A methionine sits in an acidic loop of the target, a GyrI-like small molecule binding domain-containing protein from Chitinophagaceae. The binder is a nanobody modelled against this loop and a nearby helix. All structures and binding effects here are computed rather than measured, and may be mistaken.

Target sequence: MNYKRIPYAKFLILPLIITISACNNAGDIKTNGKIKSDTVVKTAIKREEPAITKKAPVINITDTISIKQIVLCIKDSAKTSDRIANKLGQIYGVKLAAIIKKNKLKITGVPMAWYKSQKAPFFFEAGLPIDKKPARLPSGTSIKQIGQDSVVVAHFYGPYDLTGQAYTALQDWMKDHKKKAIQPPYEVYVDDPMDKNGKLKDPYKVRTDIIFTWR

Starting nanobody: QVQLQESGGGLVQTGGSLRLSCKASGRDFGGYYMAWSRQAPGKQREFVASIRAIGDKAYYSGSVKGRFTVSRDNAKETVYLQMNDLKPEDSAVYYCAATNFLAARSSGGEYAYWGRGTQVTVSS

Backbone model:
Amino acid sequence: MNYKRIPYAKFLILPLIITISACNNAGDIKTNGKIKSDTVVKTAIKREEPAITKKAPVINITDTISIKQIVLCIKDSAKTSDRIANKLGQIYGVKLAAIIKKNKLKITGVPMAWYKSQKAPFFFEAGLPIDKKPARLPSGTSIKQIGQDSVVVAHFYGPYDLTGQAYTALQDWMKDHKKKAIQPPYEVYVDDPMDKNGKLKDPYKVRTDIIFTWR
Amino acid sequence: QVQLQESGGGLVQTGGSLRLSCKASGRDFGGYYMAWSRQAPGKQREFVASIRAIGDKAYYSGSVKGRFTVSRDNAKETVYLQMNDLKPEDSAVYYCAATNFLAARSSGGEYAYWGRGTQVTVSS
Repeated sequence: MNYKRIPYAKFLILPLIITISACNNAGDIKTNGKIKSDTVVKTAIKREEPAITKKAPVINITDTISIKQIVLCIKDSAKTSDRIANKLGQIYGVKLAAIIKKNKLKITGVPMAWYKSQKAPFFFEAGLPIDKKPARLPSGTSIKQIGQDSVVVAHFYGPYDLTGQAYTALQDWMKDHKKKAIQPPYEVYVDDPMDKNGKLKDPYKVRTDIIFTWR
Repeated sequence: QVQLQESGGGLVQTGGSLRLSCKASGRDFGGYYMAWSRQAPGKQREFVASIRAIGDKAYYSGSVKGRFTVSRDNAKETVYLQMNDLKPEDSAVYYCAATNFLAARSSGGEYAYWGRGTQVTVSS
């Protein structure tokens, strides 16, 4: 299966690019967080900020064998990339959380998503790893049993809207090693975007894994 | 897009309590990272508390830890800030803020959506 980049996940970040709070680097002291933190004013005689040129993400490619996981998933769709981000949050934080609690399951890992389409309307599955298979499948859910597959993984550190570079690197790796994908790629949101103090982190310290499964 | 509406502010004496609410409305609410910030006259807006999109882990600034509690009710699309043992230095406009699941992974520390604020005034 040949998945093009999921640039549409990047489009979910485009509204963030216009980040209304004006989180741009500025000033003689380019305090990247200071001017945009809570914004307003401040002595920012607005020195002309350089156009924000996002530095290259760090992408480390590793081939390995996936670890066994049981993942409780909800399938959904969205007409725009922007809606995908909102729906992921609702699925993880509201829908799956409630179902997991009701069925006395435990969350055992970080959020995951499978992207099945590359153009609108977008089809995807959002899931949370759980401790055991439920005896009955909760309504509106599916179970993915993953693991012990050959995978190539991009460990991605950078703003999420640059993930297309990781997809390109993975596609090139697959071509160079003559491997074919056997399922849609998935993303693992490894690092919490909040730091230990509950503030949003530097995105270049927030890891997302992007995974192609092959044979 | 989410729209945020704070309520529950007011005048209270030192040592008193208030409970702030932030009602969120809009499509696909749920899973937003939510925070409370405050701004006193002449000061920069400062972080007060935040709560995760997944689970219910909460975080507090040092100045409010042990006195304030943030919580959320996703079914009511509401975030709360219970403020106990209030002090004059807690007087400020309190703002609710939110960012979505993927935007949080791209931003350089800024929440995407902000409410209009609610005034809290603590008298001596």

Numbering is sequential along each chain, with no antibody scheme. Replacements are always in the binder, and the partners they touch are in the target. Each mutant is built on and compared with the baseline, the best design so far.

The first mutant is Ser50Gln in CDR2, where serine hydrogen-bonds to the backbone of target Gly198. Predicted engagement of the target persists essentially unchanged, and the baseline stays. The pose shifts and glutamine rests against Met194, the loop methionine, perhaps offsetting the lost bond.

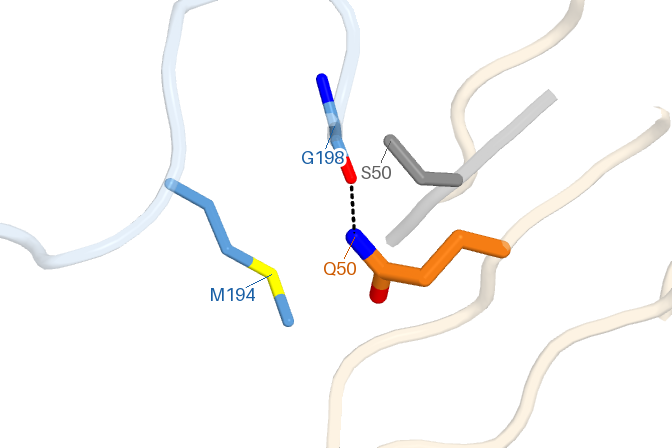
Ser50Gln beside target Met194 and Gly198, with the old side chain gray, the new one orange and target residues blue. Each close-up shows one of several predicted models, with close polar atoms joined by dashes; the text follows the consensus of the predictions, so the two can differ.

Ile54Met alters a CDR2 residue lying against Tyr92 and Gly93 of the target helix. The computed verdict on binding is neutral, so isoleucine remains. Methionine keeps these partners despite a shifted pose, suggesting that either hydrophobic chain serves.

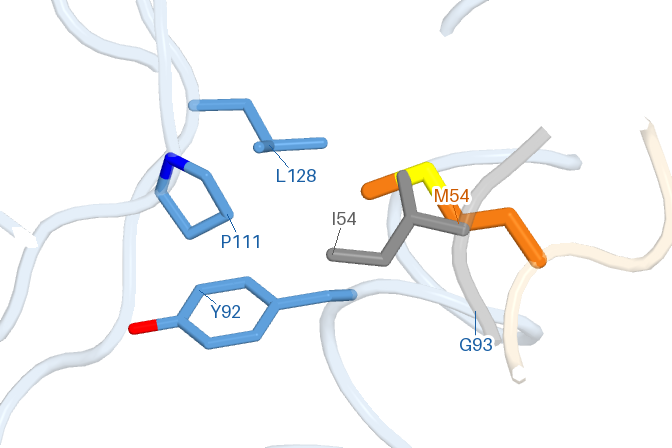
Ile54Met with target Tyr92, Gly93 and Pro111.

Phe29Ser, at a CDR1 position grazing target Gln90, is combined with Ser50Gln, at the Gly198 hydrogen bond. The modelled association seems to improve, and this becomes the baseline. Ser29 still only grazes Gln90, while Gln50 meets Met194 and Gly198, and binder Tyr111 bonds to the Gly198 backbone in a shifted pose. Since Ser50Gln alone is neutral, Phe29Ser probably contributes, though its own contacts do not show how.

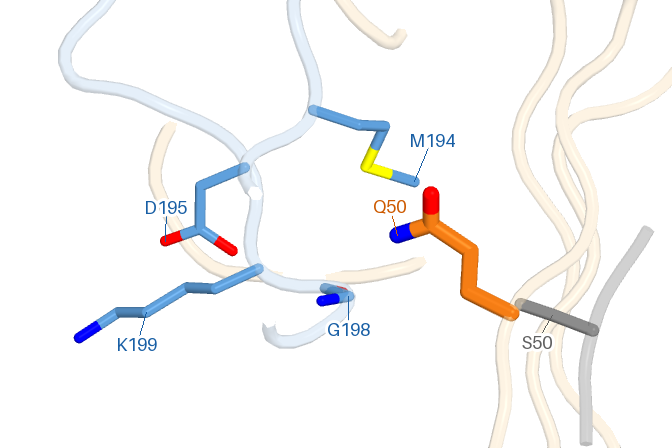
Ser50Gln with target Met194, Asp195, Gly198 and Lys199.

Gly108Ser changes a CDR3 residue that brushes target Pro203. The predicted interaction gains strength over the baseline, and the replacement is carried forward. Serine has no steady partner, so contacts leave the gain unexplained.

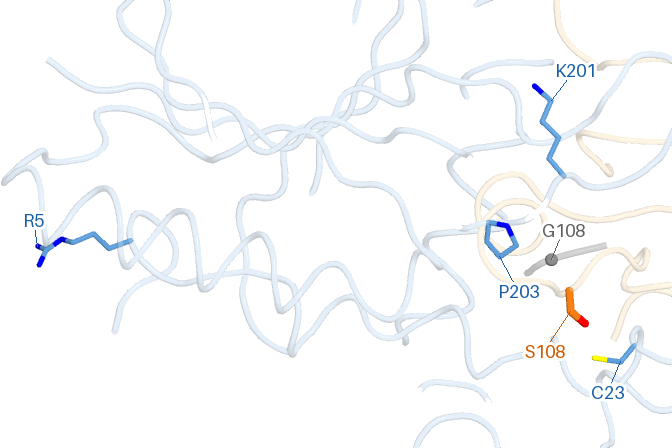
Gly108Ser near target Lys201 and Pro203.

Tyr59Leu, Ser106Tyr and Ser108Asn come together. Tyr59 leans on target Lys196, Ser106 skims Tyr160 and Asp161, and Ser108 has no steady partner. Predicted binding suffers, and the set is dropped. Leu59 keeps Lys196, Tyr106 presses against Tyr160 and Asp161, and Asn108 stays free, but binder Phe101 loses target Leu88. Bulk at 106 may disturb the seating of CDR3.

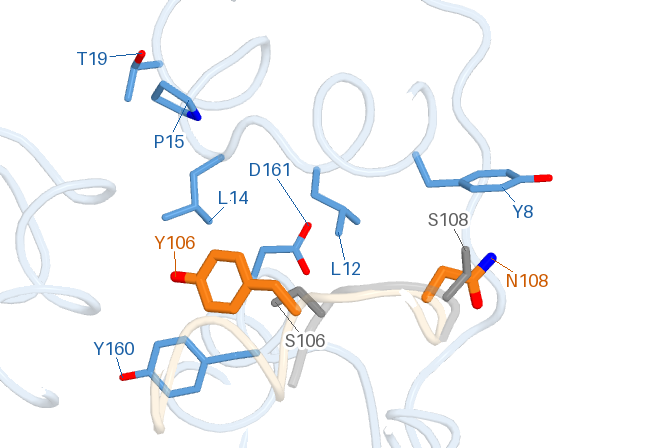
Ser106Tyr and Ser108Asn with target residues including Tyr160 and Asp161.

Tyr32Phe removes a CDR1 hydroxyl from a residue with no steady contact in this baseline. Modelled engagement is about the same, and tyrosine is retained. Phenylalanine settles against target Asn86, apparently adding little.

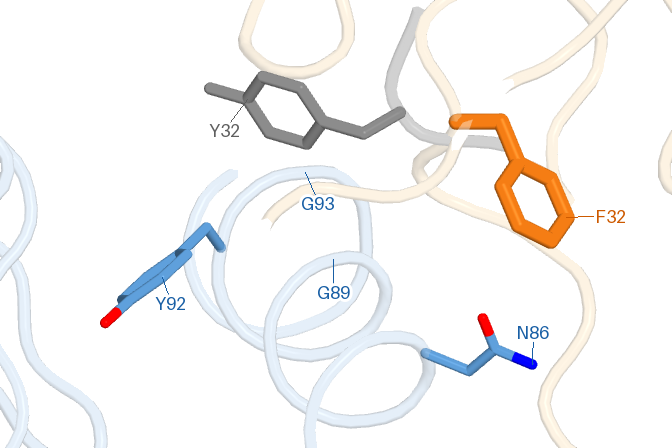
Tyr32Phe with target Asn86, Gly89, Tyr92 and Gly93.

The next mutant joins Ser29Met, Leu102Ile and Ser107Thr. The serines lightly touch target Gln90 and Pro203, respectively, while Leu102 nestles among Ala85, Leu88, Tyr160 and Tyr189. The predicted verdict is unfavorable, and none is kept. Met29 has no steady partner, Thr107 makes only glancing contacts, and Ile102 retains just Ala85 and Tyr160. The pose shifts and binder Asn100 loses its bond to Asn86, so a looser hold on the helix may be responsible.

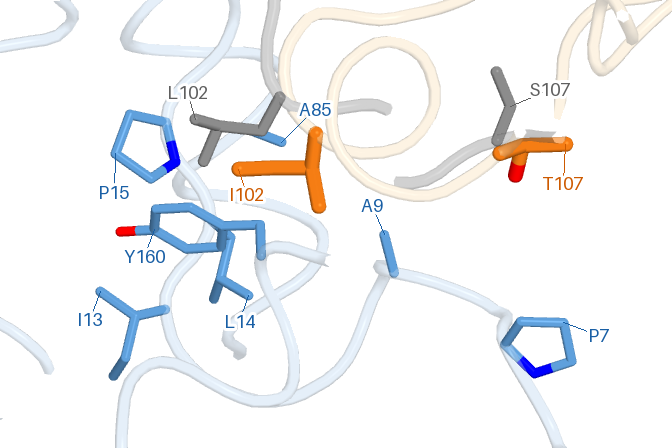
Leu102Ile and Ser107Thr with target residues including Ala85 and Tyr160.

Asp28Arg, Ala104Phe and Arg105Ile follow. Asp28 forms a salt bridge with target Arg83 and touches Asn86, and Ala104 lies on Pro193. Arg105 rests against Tyr189 and Pro193 and hydrogen-bonds to the backbones of Tyr160 and Asp191. The computed association deteriorates sharply, leaving the baseline in place. Arg28 now faces a like charge, Phe104 meets Met194 and Leu200, and Ile105 keeps only packing against Tyr160. Repulsion and lost hydrogen bonds are both plausible causes.

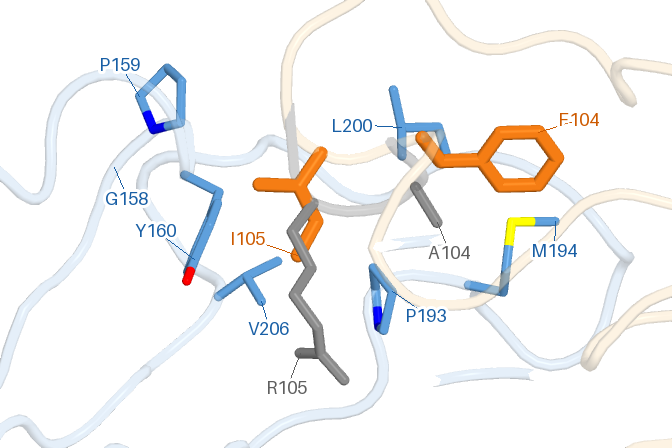
Arg105Ile and Ala104Phe with target Tyr160, Pro193, Met194 and Leu200.

Gln50Thr, Ser106Leu and Tyr111Glu are tested jointly. Gln50 and Tyr111 both contact target Met194 and Gly198, Tyr111 also bonding to the latter's backbone, while Ser106 skims Tyr160 and Asp161. The predicted interaction loses strength against the baseline, which stands. In the shifted pose, Thr50 keeps only Gly198, Leu106 makes faint contacts, and Glu111 moves to target Tyr8. Reduced cover of Met194 may account for the decline.

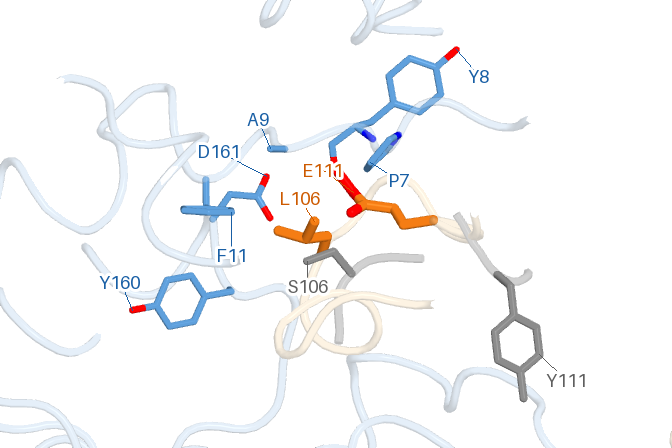
Tyr111Glu and Ser106Leu near target Tyr8, Tyr160 and Asp161, with the old binder laid onto the new pose.

Tyr113Phe affects a CDR3 residue without a steady partner. Predicted binding is essentially unaffected, and the replacement is not adopted. Phenylalanine is equally detached, which probably makes the hydroxyl dispensable.

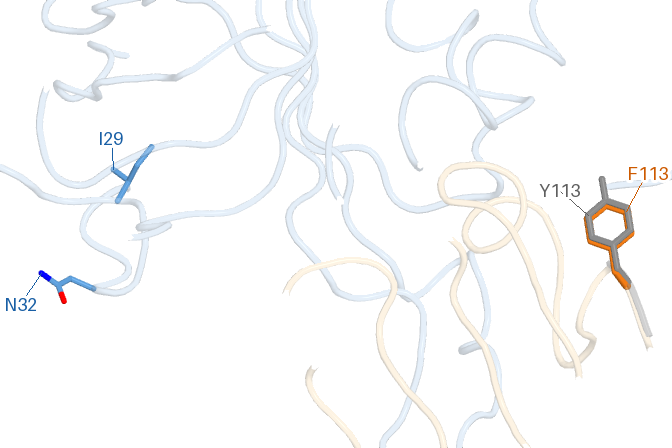
Tyr113Phe with target Ile29 and Asn32.

Gln50Ser and Ser108Gly restore starting residues, accompanied by Thr99Val in CDR3. Gln50 contacts target Met194 and Gly198, Thr99 grazes Met194, and Ser108 is free. Predicted engagement intensifies, giving a new baseline. The pose shifts, and Ser50 regains its Gly198 hydrogen bond while touching Met194. Val99 brushes Leu200, Gly108 brushes Lys201 and Pro203, and binder Tyr33 and Tyr59 gain contacts along the same loop. A closer fit there may explain the gain, although no replacement is isolated.

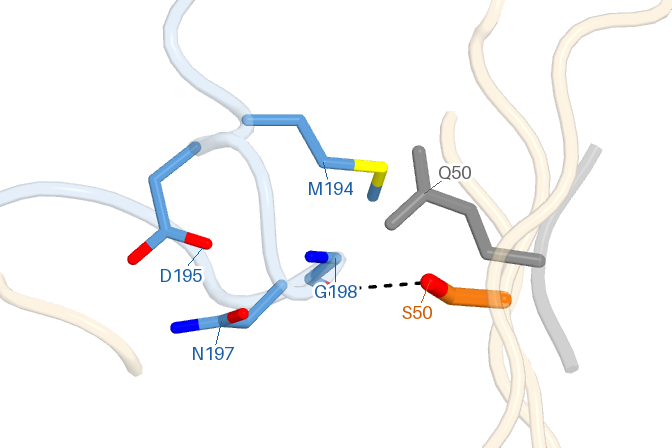
Gln50Ser with target Met194, Asp195, Asn197 and Gly198.

Gly55Asp, Val99Thr and Arg105Phe are combined. Gly55 has no steady partner and Val99 grazes target Leu200. Arg105 lies against Tyr189 and bonds to Thr208 and the backbones of Tyr160, Asp191 and Arg207. The modelled binding verdict is unfavorable, and the set is discarded. Asp55 and Thr99 change little locally. Phe105 keeps the backbone bond to Tyr160 and packs against Tyr160, Tyr189, Pro193 and Val206, but its ring cannot supply arginine's other hydrogen bonds, a likely cost.

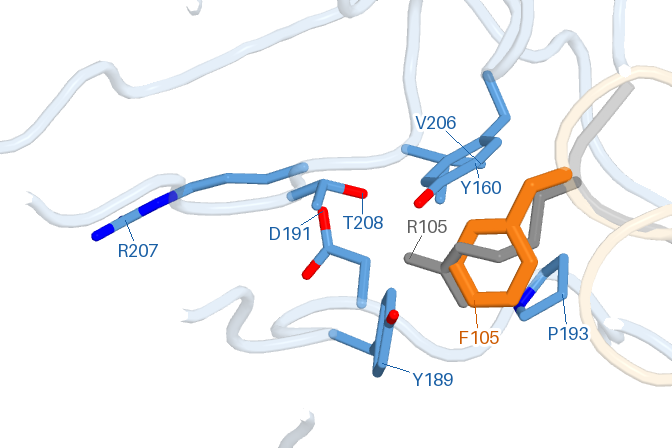
Arg105Phe with target Tyr160, Tyr189, Asp191, Arg207 and Thr208.

Another mutant carries Tyr33Ala, Asn100Glu and Arg105Tyr. Tyr33 bonds to target Asp192 and covers Pro193 and Met194, Asn100 touches Ala85 and bonds to Asn86, and Arg105 holds the network just described. The predicted association weakens greatly, and the baseline stays. Ala33 and Glu100 retain only faint contacts. Tyr105 packs against Tyr189, Pro193 and Val206, but of the hydrogen bonds keeps only that to Asp191. The losses on helix and loops probably add up.

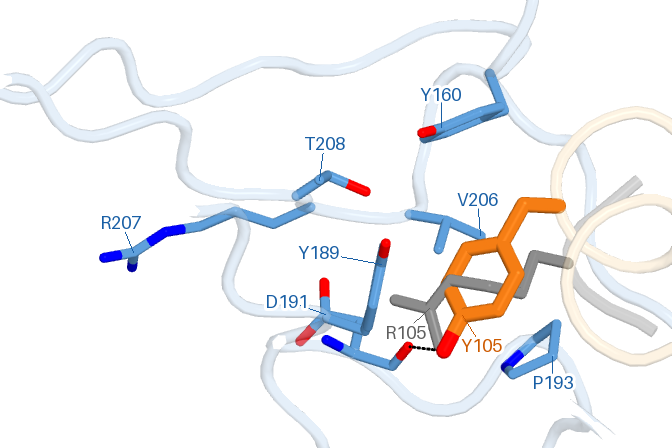
Arg105Tyr with target Tyr189, Asp191, Pro193 and Val206.

Tyr59Thr is paired with Leu102Ile. Tyr59 spans target Met194 and Lys196 to Gly198, and Leu102 sits among Ala85, Leu88, Tyr160 and Tyr189. The computed interaction roughly keeps the strength of the baseline, which is retained. Thr59 holds Asn197 and Gly198, and Ile102 this time preserves all of leucine's partners. Both positions appear tolerant, so isoleucine need not be the cause of the earlier decline.

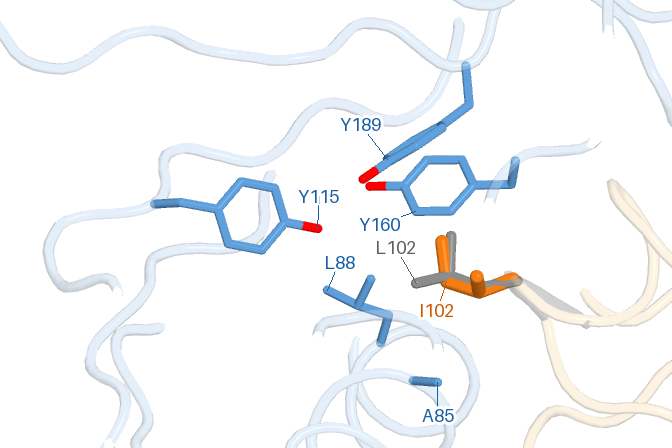
Leu102Ile with target Ala85, Leu88, Tyr160 and Tyr189.

Ser29Thr, Tyr59Gln and Ala104Arg alter residues that respectively graze target Gln90, span Met194 and Lys196 to Gly198, and rest on Pro193. Predicted binding suffers severely, and none is carried forward. The Thr29 backbone bonds to Gln90, and Gln59 bonds to the backbones of Asp195, Lys196 and Gly198. However, Arg104 scarcely reaches Pro193, and binder Arg105 and Ser106 lose bonds to the target backbone. A large residue at 104 may unseat its neighbors, which would also fit the Ala104Phe mutant.

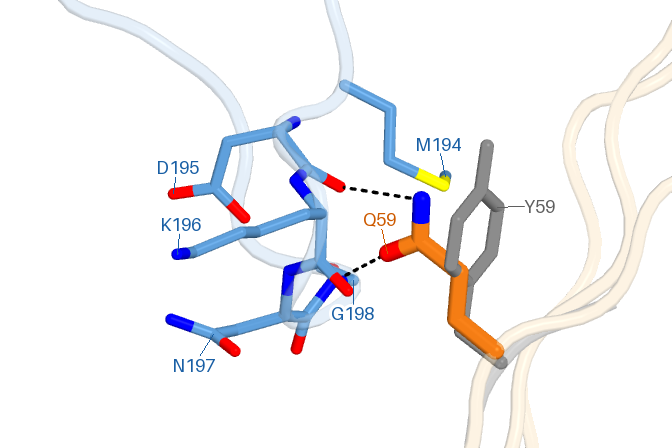
Tyr59Gln with target Met194, Asp195, Lys196, Asn197 and Gly198.

The best design overall is the baseline produced by Gln50Ser, Thr99Val and Ser108Gly. It differs from the start only by Phe29Ser and Thr99Val, yet its predicted binding is far better, with a confidently modelled interface. Both residues touch the target only lightly, so their effect may be indirect.

Final nanobody: QVQLQESGGGLVQTGGSLRLSCKASGRDSGGYYMAWSRQAPGKQREFVASIRAIGDKAYYSGSVKGRFTVSRDNAKETVYLQMNDLKPEDSAVYYCAAVNFLAARSSGGEYAYWGRGTQVTVSS

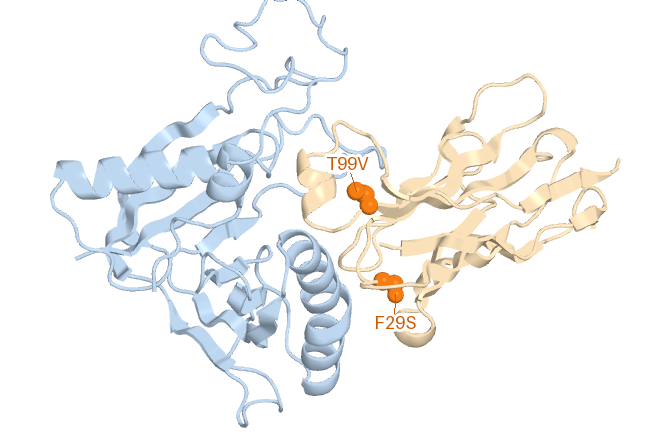
The final complex, with the target pale blue, the binder pale orange and side chains that differ from the start as orange spheres.

The predictions favor a binder whose CDR3 supplies hydrophobic side chains, Phe101 and leucine or isoleucine at 102, to the surface formed by target Ala85, Leu88, Tyr92, Tyr160 and Tyr189. They favor arginine at 105, bonding to Thr208 and nearby backbone, flanked by small Ala104 and Ser106. The target helix is met by acidic Asp28 opposite Arg83 and by Asn100 bonding to Asn86. On the acidic loop, binder Tyr33 and Arg52 engage Asp192 and Met194, while Ser50 bonds to Gly198. Serine at 29 and valine at 99 accompany the best result, and conservative replacements at 32, 54 and 113 matter little.

The predictions disfavor mutants with bulk at 104 or 106, isoleucine or an aromatic ring at 105, positive charge at 28, alanine at 33, or glutamate at 100 or 111. These replacements occur only in combinations, so their individual costs remain inferences.